Review of a minibinder against a Leeuwenhoekiella response regulator

The binder covered a largely hydrophobic helix face and the neighboring loops, with lysines around the rim, on a two-component response regulator from Leeuwenhoekiella, possibly a single domain of that protein. All structures and binding outcomes here were computed, and none was measured.

Target sequence: MNLKPIKVMLVDDQKMANFITRKLIEVTGFSTEVVDYTVPQEALLDLSNTNPDLIFLDLNMPEVNGWQFLEVLTEKQNQTQVVIVTSSTSIHDKEKAQKYAQVIDFLEKPLTKNTILSLKSKLDLAG

Starting binder sequence: MSKKKSKEEEIKEDILDAKYQAAYNIYKAASELAKKLKKGEELVDKLFEILKKGINDLEDKLFN

Predicted structure:
């Protein structure tokens, strides 16, 4: 049972990925408070102001990739739950993601309505 | 259990999901090619707006 709306942060250098994910979040009622970033460094600087409950994080980004993003979260002792969203679902990346306790899911782009609904159910979010 | 959806609604949602996938693939391919261009980001931004409009238009036609 979720008594509070969750704030979602999207971090992906591809505008289309952020747009699709935002549309799916709206349609499914997953969250009403979404902020998105195409520059991961800006997302990291804004963490204390945005204070997201969940981060959708792309792996393949220039300068600061998703793994480096996760390492910065660890350095900041930030426990925000992360969903990795990537265009490739290699077994190596899936195994590496499992080493981060805050990573709660590993999904392939582009997301679908059913993917978001499944995640909503996993997180026990009431619609 | 989620509420039962009509078969028509499920098909429309599947069509929209297919549009998302196609738009993403076009965008991804164009973004890779545009890296070879000096102002490729501007081209990709224009493509993004076109694809976004196409998605919004399809959604409107399917559900409104």
């Amino acid at each position: 049972m979720n008594l509070k709306p969750i704030k979602v942060m999207l971090v992906d250098d591809q505008k289309m990925a952020n747009f699709i994910t935002r549309k799916l979040i709206e349609v499914t009622g997953f969250s009403t408070e979404v902020v998105d970033y195409t520059v991961p460094q800006e997302a990291l600087l804004d963490l204390s102001n945005t204070n997201p409950d969940l981060i959708f994080l792309d792996l393949n980004m220039p300068e600061v990739n998703g793994w480096q993003f996760l390492e910065v979260l660890t350095e900041k002792q930030n426990q925000t739950q992360v969903v990795i969203v990537t265009s490739s679902t290699s077994i190596h990346d899936k195994e590496k993601a499992q080493k981060y306790a805050q990573v709660i899911d590993f999904l392939e782009k582009p997301l679908t309505k059913n993917t978001i609904l499944s995640l909503k159910s996993k997180l026990d979010l009431a619609g | 259990m989620s509420k039962k959806k009509s078969k028509e609604e499920e098909i429309k949602e599947d069509i929209l999901d297919a549009k998302y996938q196609a738009a993403y693939n076009i965008y991804k391919a164009a973004s890779e090619l545009a890296k070879k261009l000096k102002k490729g980001e501007e081209l990709v931004d224009k493509l993004f707006e076109i694809l976004k409009k196409g998605i919004n238009d399809l959604e409107d036609k399917l559900f409104n």

The starting design had 64 residues and used two helices. Helix 1 lay against target I20, L24 and the stretch from K109 to K113, and reached Q14 and M16. Helix 2 covered target K15, M16, F19 and K23. Each variant was built on and compared with the template, meaning the best design up to that point.

1. Q21->R and E59->D were made together. Q21, in helix 1, had rested on target P110, and E59, in helix 2, had formed a salt bridge with target K23. The pair probably impaired binding and was dropped. R21 still lay on P110, but D59 only grazed K23. Aspartate may have been too short for the bridge, though arginine near target lysines could also have contributed.

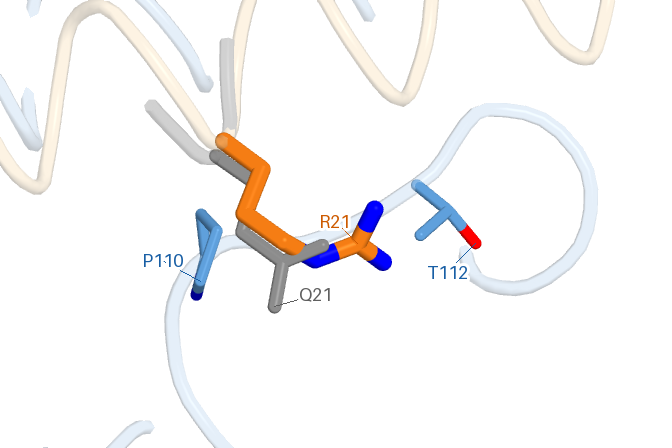
The Q21->R swap is shown near target P110 and T112, with the old side chain gray, the new one orange and target residues blue. Each close-up shows one of several predicted models, with close polar atoms joined by dashes; the text follows the consensus of the predictions, so the two can differ.

2. E13->P and L51->F changed both helices. E13 had leaned on target K113 and paired with its charge, while L51 had touched target M16. With these swaps, the modelled complex weakened greatly, and the template stayed. No reliable bound arrangement emerged. Proline disrupts helices and phenylalanine needs more room than leucine, so either could have been responsible.

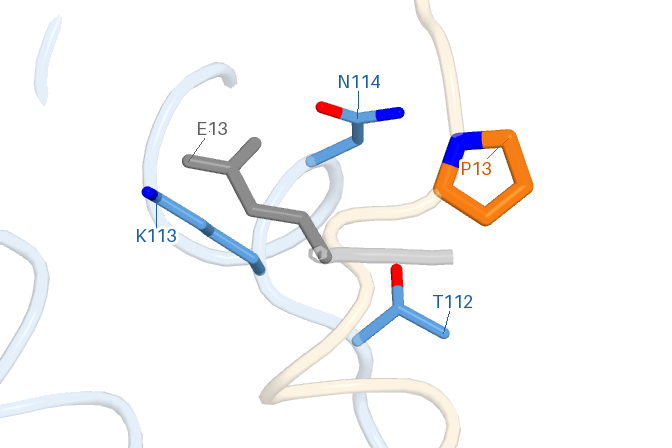
The E13->P variant is laid onto the earlier design's pose, beside target T112, K113 and N114.

3. Y24->N and Y27->D replaced two helix 1 tyrosines. Y24 had hydrogen-bonded to target Q14 and covered K109 and P110. Y27 had lain against target Q14 and M16 and bonded to the K15 backbone. For this variant, predicted binding strength shrank sharply, and neither swap was kept. N24 merely brushed the target, and D27 held only M16. Small polar side chains apparently could not replace the broad surfaces of the rings.

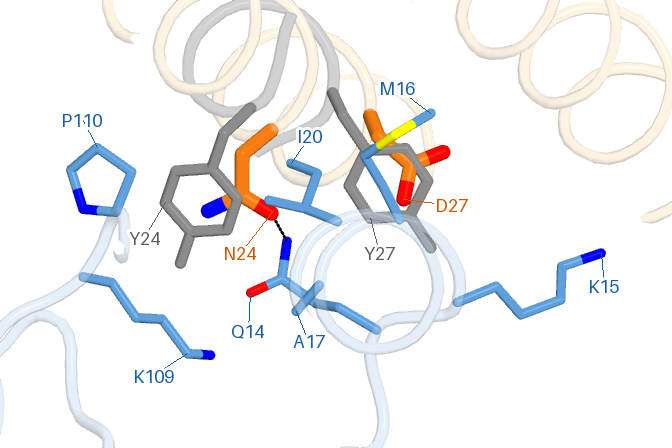
Y24->N and Y27->D are shown with target Q14, M16, I20, K109 and P110.

4. Y24->W was combined with F48->T. Y24 had contacted target Q14, K109 and P110, and F48, in helix 2, had covered target K15, M16 and F19. With both swaps, the binder was predicted to bind better, and this became the template. W24 lost the Q14 hydrogen bond but spread across target M16, A17, I20, K109 and P110. T48 touched only M16, and binder D17 settled against target K113. The larger ring plausibly filled the space between the target's helix and loop, although neither swap was tested alone here.

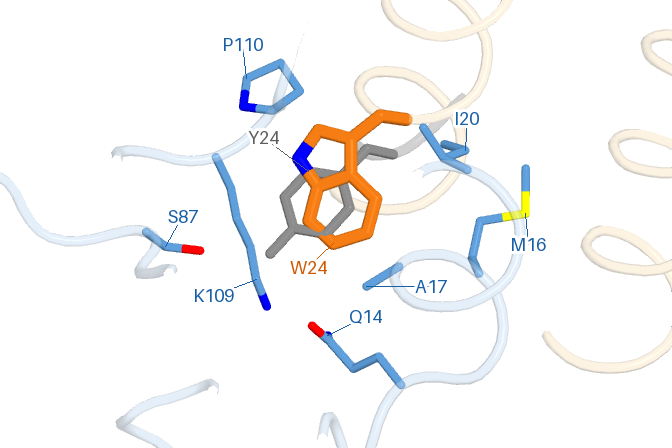
Y24->W is shown among target Q14, M16, A17, I20, K109 and P110.

5. A23->M enlarged a helix 1 residue that had just grazed target M16. The swap probably impaired binding severely and was discarded. M23 made no better contact with M16, so the contacts did not explain the loss. The longer side chain may have disturbed the binder's own packing.

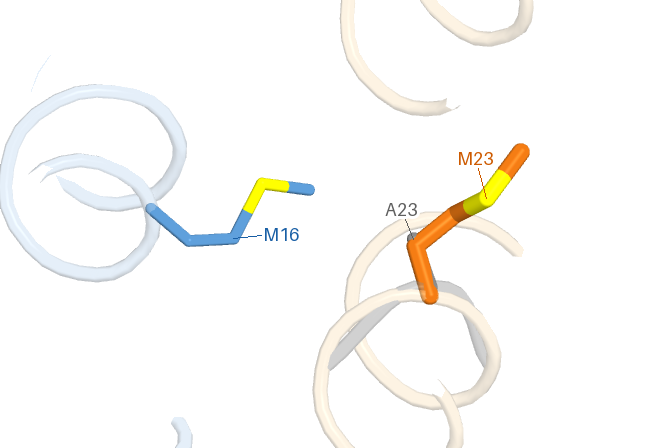
A23->M is shown beside target M16.

6. L16->Y and D17->Y put adjacent rings on helix 1. L16 had brushed target V27, while D17 had lain against target T112 and K113 and hydrogen-bonded to the K113 backbone. Owing to these swaps, the predicted complex weakened, and they were dropped. Y16 rested on target V27, and Y17 on L24, V27, T28 and K113. However, the backbone bond disappeared, as did the salt bridge from binder D14 to K113. The added packing seemingly did not repay the lost polar contacts.

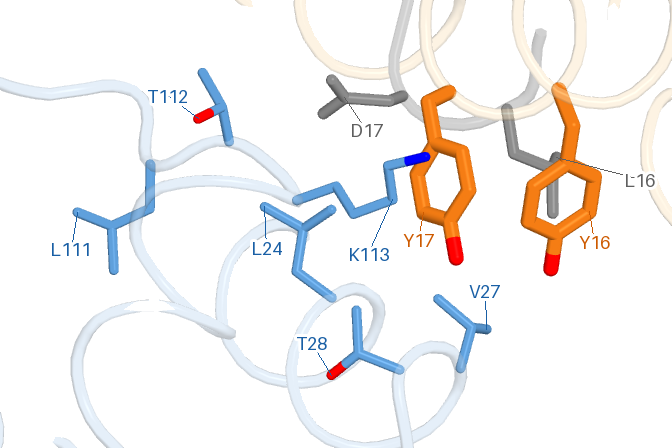
L16->Y and D17->Y are shown with target L24, V27, T28, T112 and K113.

7. E13->L came with L16->F. E13 had touched target V27 and formed a salt bridge with K113, and L16 had sat at the edge of V27. Computed binding strength fell steeply, and the template was unchanged. Both new residues contacted V27, and L13 still met K113, but without a charge to pair with it. Binder K5 also lost a hydrogen bond to the V27 backbone. The missing salt bridge was a plausible cause, though the added ring could have shared the blame.

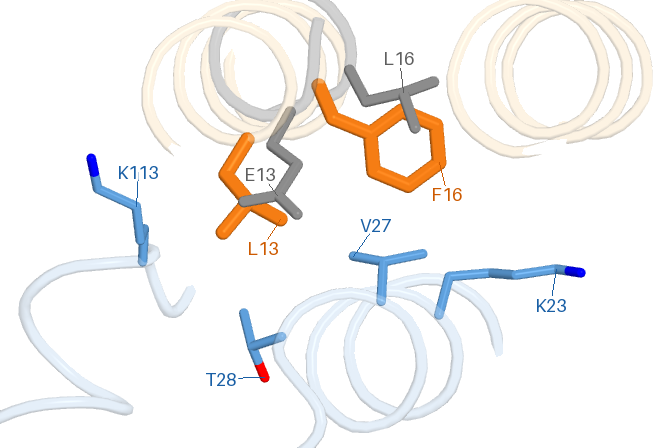
E13->L and L16->F are shown with target K23, V27, T28 and K113.

8. K5->D reversed a charge in the binder's N-terminal loop, where K5 had hydrogen-bonded to the backbone of target V27. The variant was expected to bind much worse and was not kept. D5 found no stable partner, binder E13 left target V27, and binder D17 left target T112. The swap may have unsettled the start of helix 1, which was already rich in acidic residues.

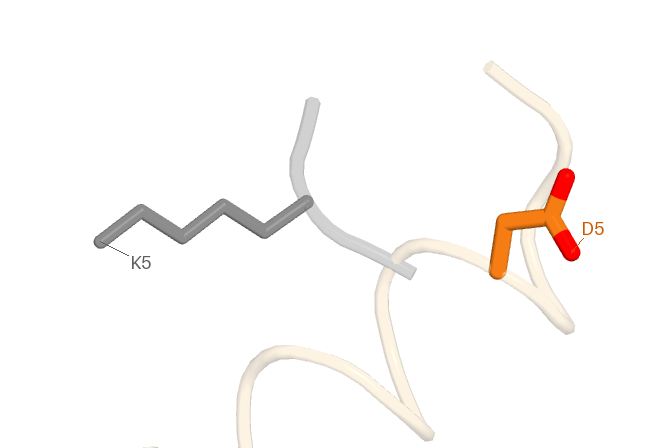
K5->D is shown with the old binder laid onto the new pose and no target residue close enough to draw.

9. K52->A trimmed a helix 2 lysine that had lain against target F19. This probably impaired binding, so lysine stayed. A52 still touched F19, but a methyl group presumably covered the ring less well than lysine's long, flexible carbon chain.

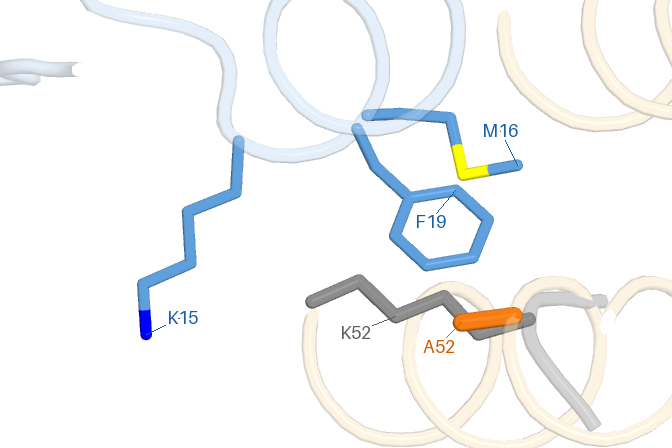
K52->A is shown near target K15, M16 and F19.

10. K52->Y placed a ring at that same contact with target F19. The modelled complex weakened greatly, and the swap was rejected. No dependable pose was found, leaving no contacts to interpret. Together with the alanine result, this suggested that the position suited a long, slender side chain, or that its charge mattered.

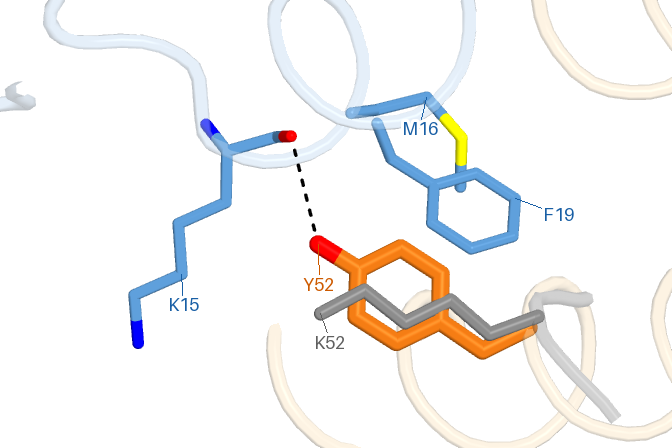
K52->Y is shown near target K15, M16 and F19.

11. E13->Q was paired with I55->R. E13 had contacted target V27 and bridged to K113, while I55, in helix 2, had rested on target F19. Predicted binding strength dropped sharply, and both swaps were dropped. Again the binder had no convincing placement. Glutamine removed a favorable charge, and arginine put a charge on a hydrophobic patch near target K23, but their effects could not be separated.

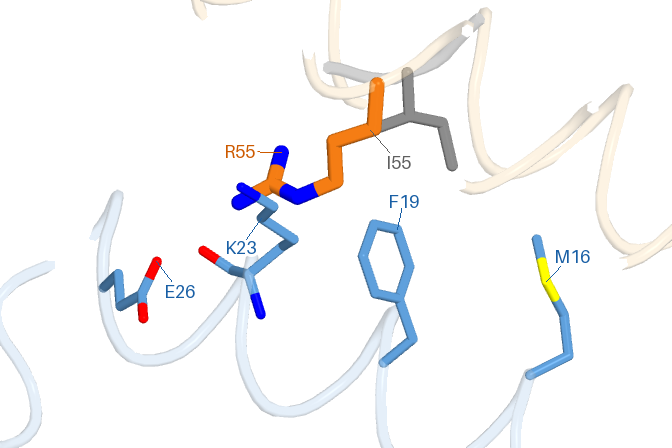
The I55->R variant is laid onto the earlier design's pose, near target M16, F19, K23 and E26.

12. Y20->L changed the helix 1 residue that had covered target I20, K23 and L24. With this swap, the binder was predicted to bind better, and it became the template. L20 kept the same partners, while binder L16 closed onto target V27, N56 onto F19 and E59 onto K23. The smaller aliphatic side chain probably let both helices sit closer. Binder K5 lost its bond to the V27 backbone, so that bond alone was unlikely to explain the K5->D result.

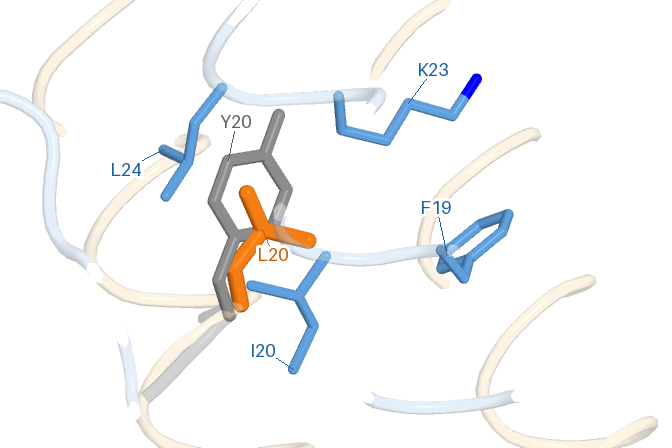
Y20->L is shown with target F19, I20, K23 and L24.

13. E13->F and Y27->R were made together. E13 had met target V27 and paired with K113, and Y27 had lain on target Q14 and M16, hydrogen-bonding to Q14. The pair probably impaired binding and was not carried forward. F13 kept only V27, and R27 only M16. Binder E10 took up a salt bridge with K113, which may have softened the loss, but either swap could have caused the decline.

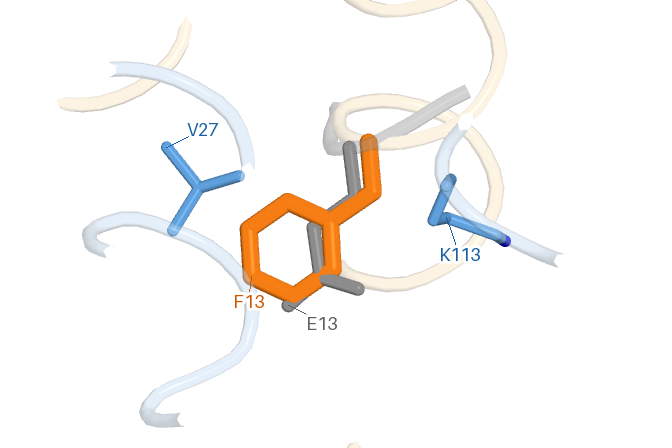
E13->F is shown beside target V27 and K113.

14. M1->S accompanied Q21->M. The N-terminal M1 had made no lasting target contact, while Q21 had hydrogen-bonded to the backbone of target L111. The predicted complex held about as well as before, and the template stayed. S1 remained free, and M21 lightly touched target P110 and T112. The L111 bond therefore appeared dispensable.

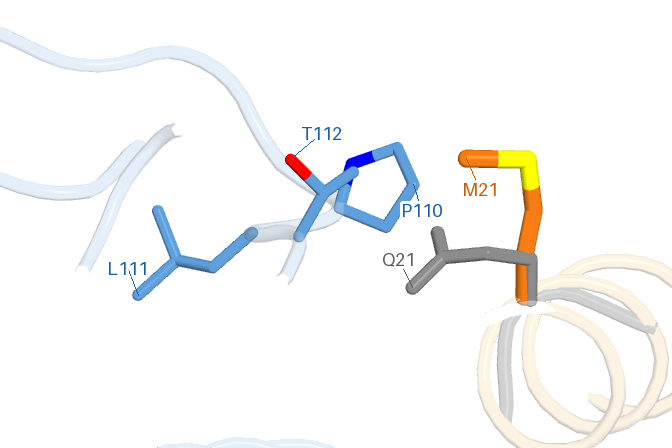
Q21->M is shown with target P110, L111 and T112.

15. D17->E was combined with T48->F, restoring the original ring. D17 had contacted target T112 and K113, including the K113 backbone, and T48 had touched target M16. Computed binding strength persisted at about the same level, and neither swap was adopted. E17 preserved the aspartate's contacts, and F48 regained target K15 and F19. Binder L16 and F63 left target V27 and N56 left F19, so gains and losses may have cancelled.

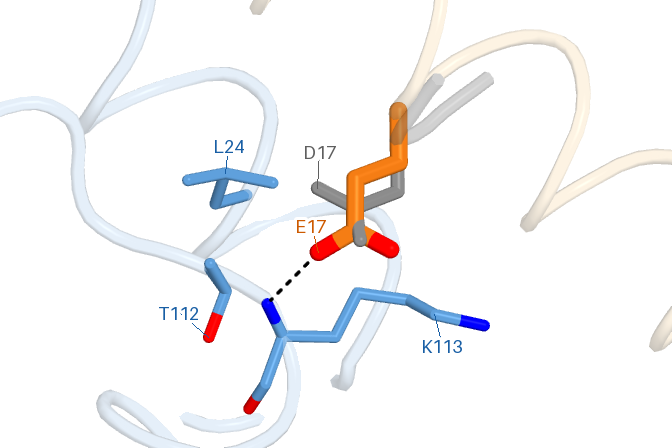
D17->E is shown with target L24, T112 and K113.

16. K28->Q neutralized a helix 1 residue with no steady partner on the target. The binder was expected to bind about equally well, so the template was retained. Q28 only skimmed target Q14, consistent with a peripheral position where charge mattered little.

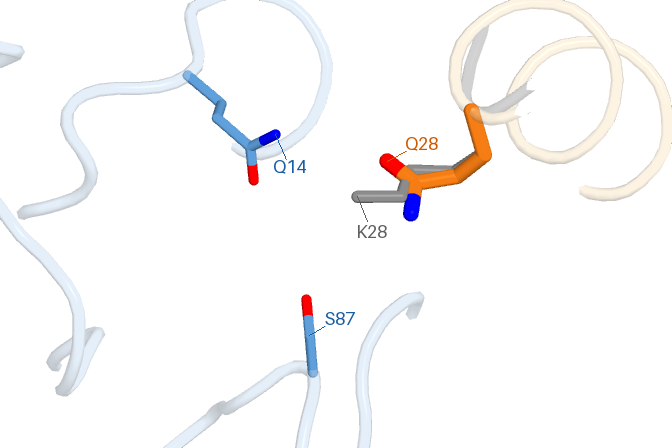
K28->Q is shown near target Q14 and S87.

17. S31->K was tried with T48->F. S31, in helix 1, had made no consistent target contact, and T48 had rested on target M16. The pair probably made little difference to binding and was not kept. K31 grazed target Q14, F48 covered target K15, M16 and F19, and binder D45 bridged to K15, while binder N56 left F19. With phenylalanine twice bringing no clear change, the earlier gain from Y24->W and F48->T seemed more likely to have come from tryptophan.

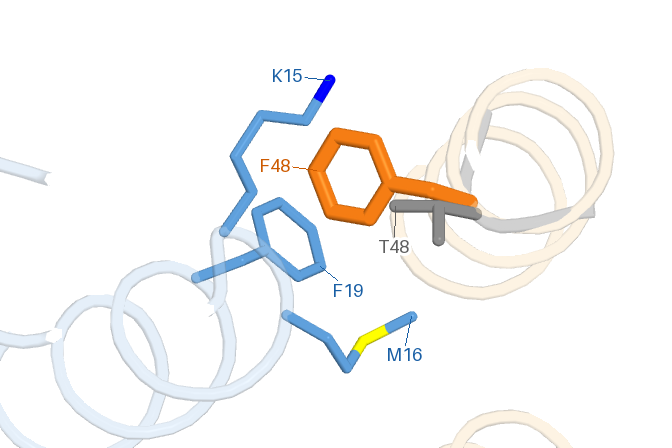
T48->F is shown with target K15, M16 and F19.

18. L20->I and L51->I moved a side-chain branch in each helix. L20 had covered target I20, K23 and L24, and L51 had touched target M16. Owing to these swaps, the modelled complex weakened, and the template stayed. The isoleucine at 20 no longer reached K23, while I51 kept M16. Branching next to the backbone may have fitted less well or strained the helices, and neither swap could be singled out.

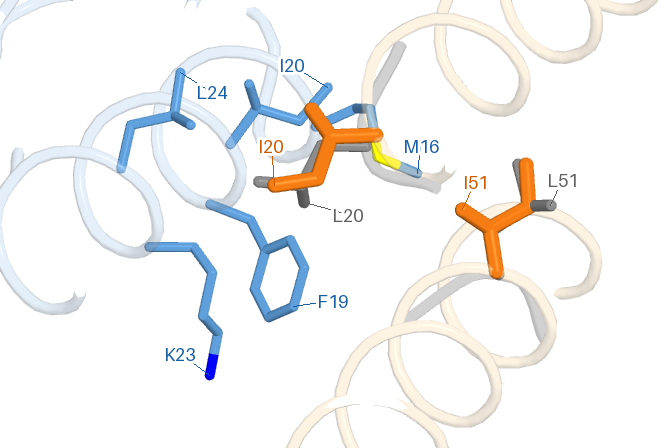
L20->I and L51->I are shown with target M16, F19, I20, K23 and L24.

The best design overall was variant 12, carrying Y20->L, Y24->W and F48->T. It was predicted to bind far better than the starting design, with a confidently modelled interface.

Final binder sequence: MSKKKSKEEEIKEDILDAKLQAAWNIYKAASELAKKLKKGEELVDKLTEILKKGINDLEDKLFN

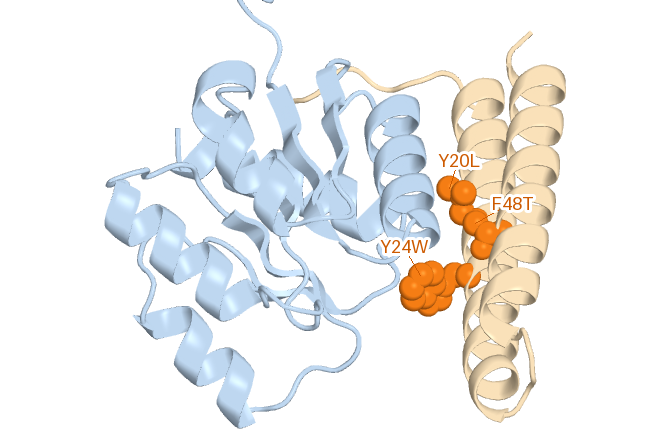
The final complex is shown with the target pale blue, the binder pale orange and side chains that differ from the start as orange spheres.

For this target, the predictions favored a closely fitted hydrophobic center. The preferred binder had tryptophan at 24 between target M16, I20 and P110, leucine at 20 over target I20, K23 and L24, and tyrosine at 27 against target Q14 and M16. On helix 2, L51 covered target M16, while K52 and I55 covered target F19. At the rim, the predictions favored acids facing the target's lysines: E13, D14 and aspartate or glutamate at 17 near K113, and E59 at K23. Much of this evidence came from paired swaps. Binder positions 1, 28 and 31 appeared tolerant, position 21 accepted methionine, and position 48 took threonine or phenylalanine.

The predictions argued against methionine at binder position 23, aspartate at 5, and alanine or tyrosine at 52, each tested alone. Paired swaps also cautioned against removing the acid at 13, shrinking the rings at 24 and 27, or adding rings at 16 and 17 at the expense of the contacts around target K113.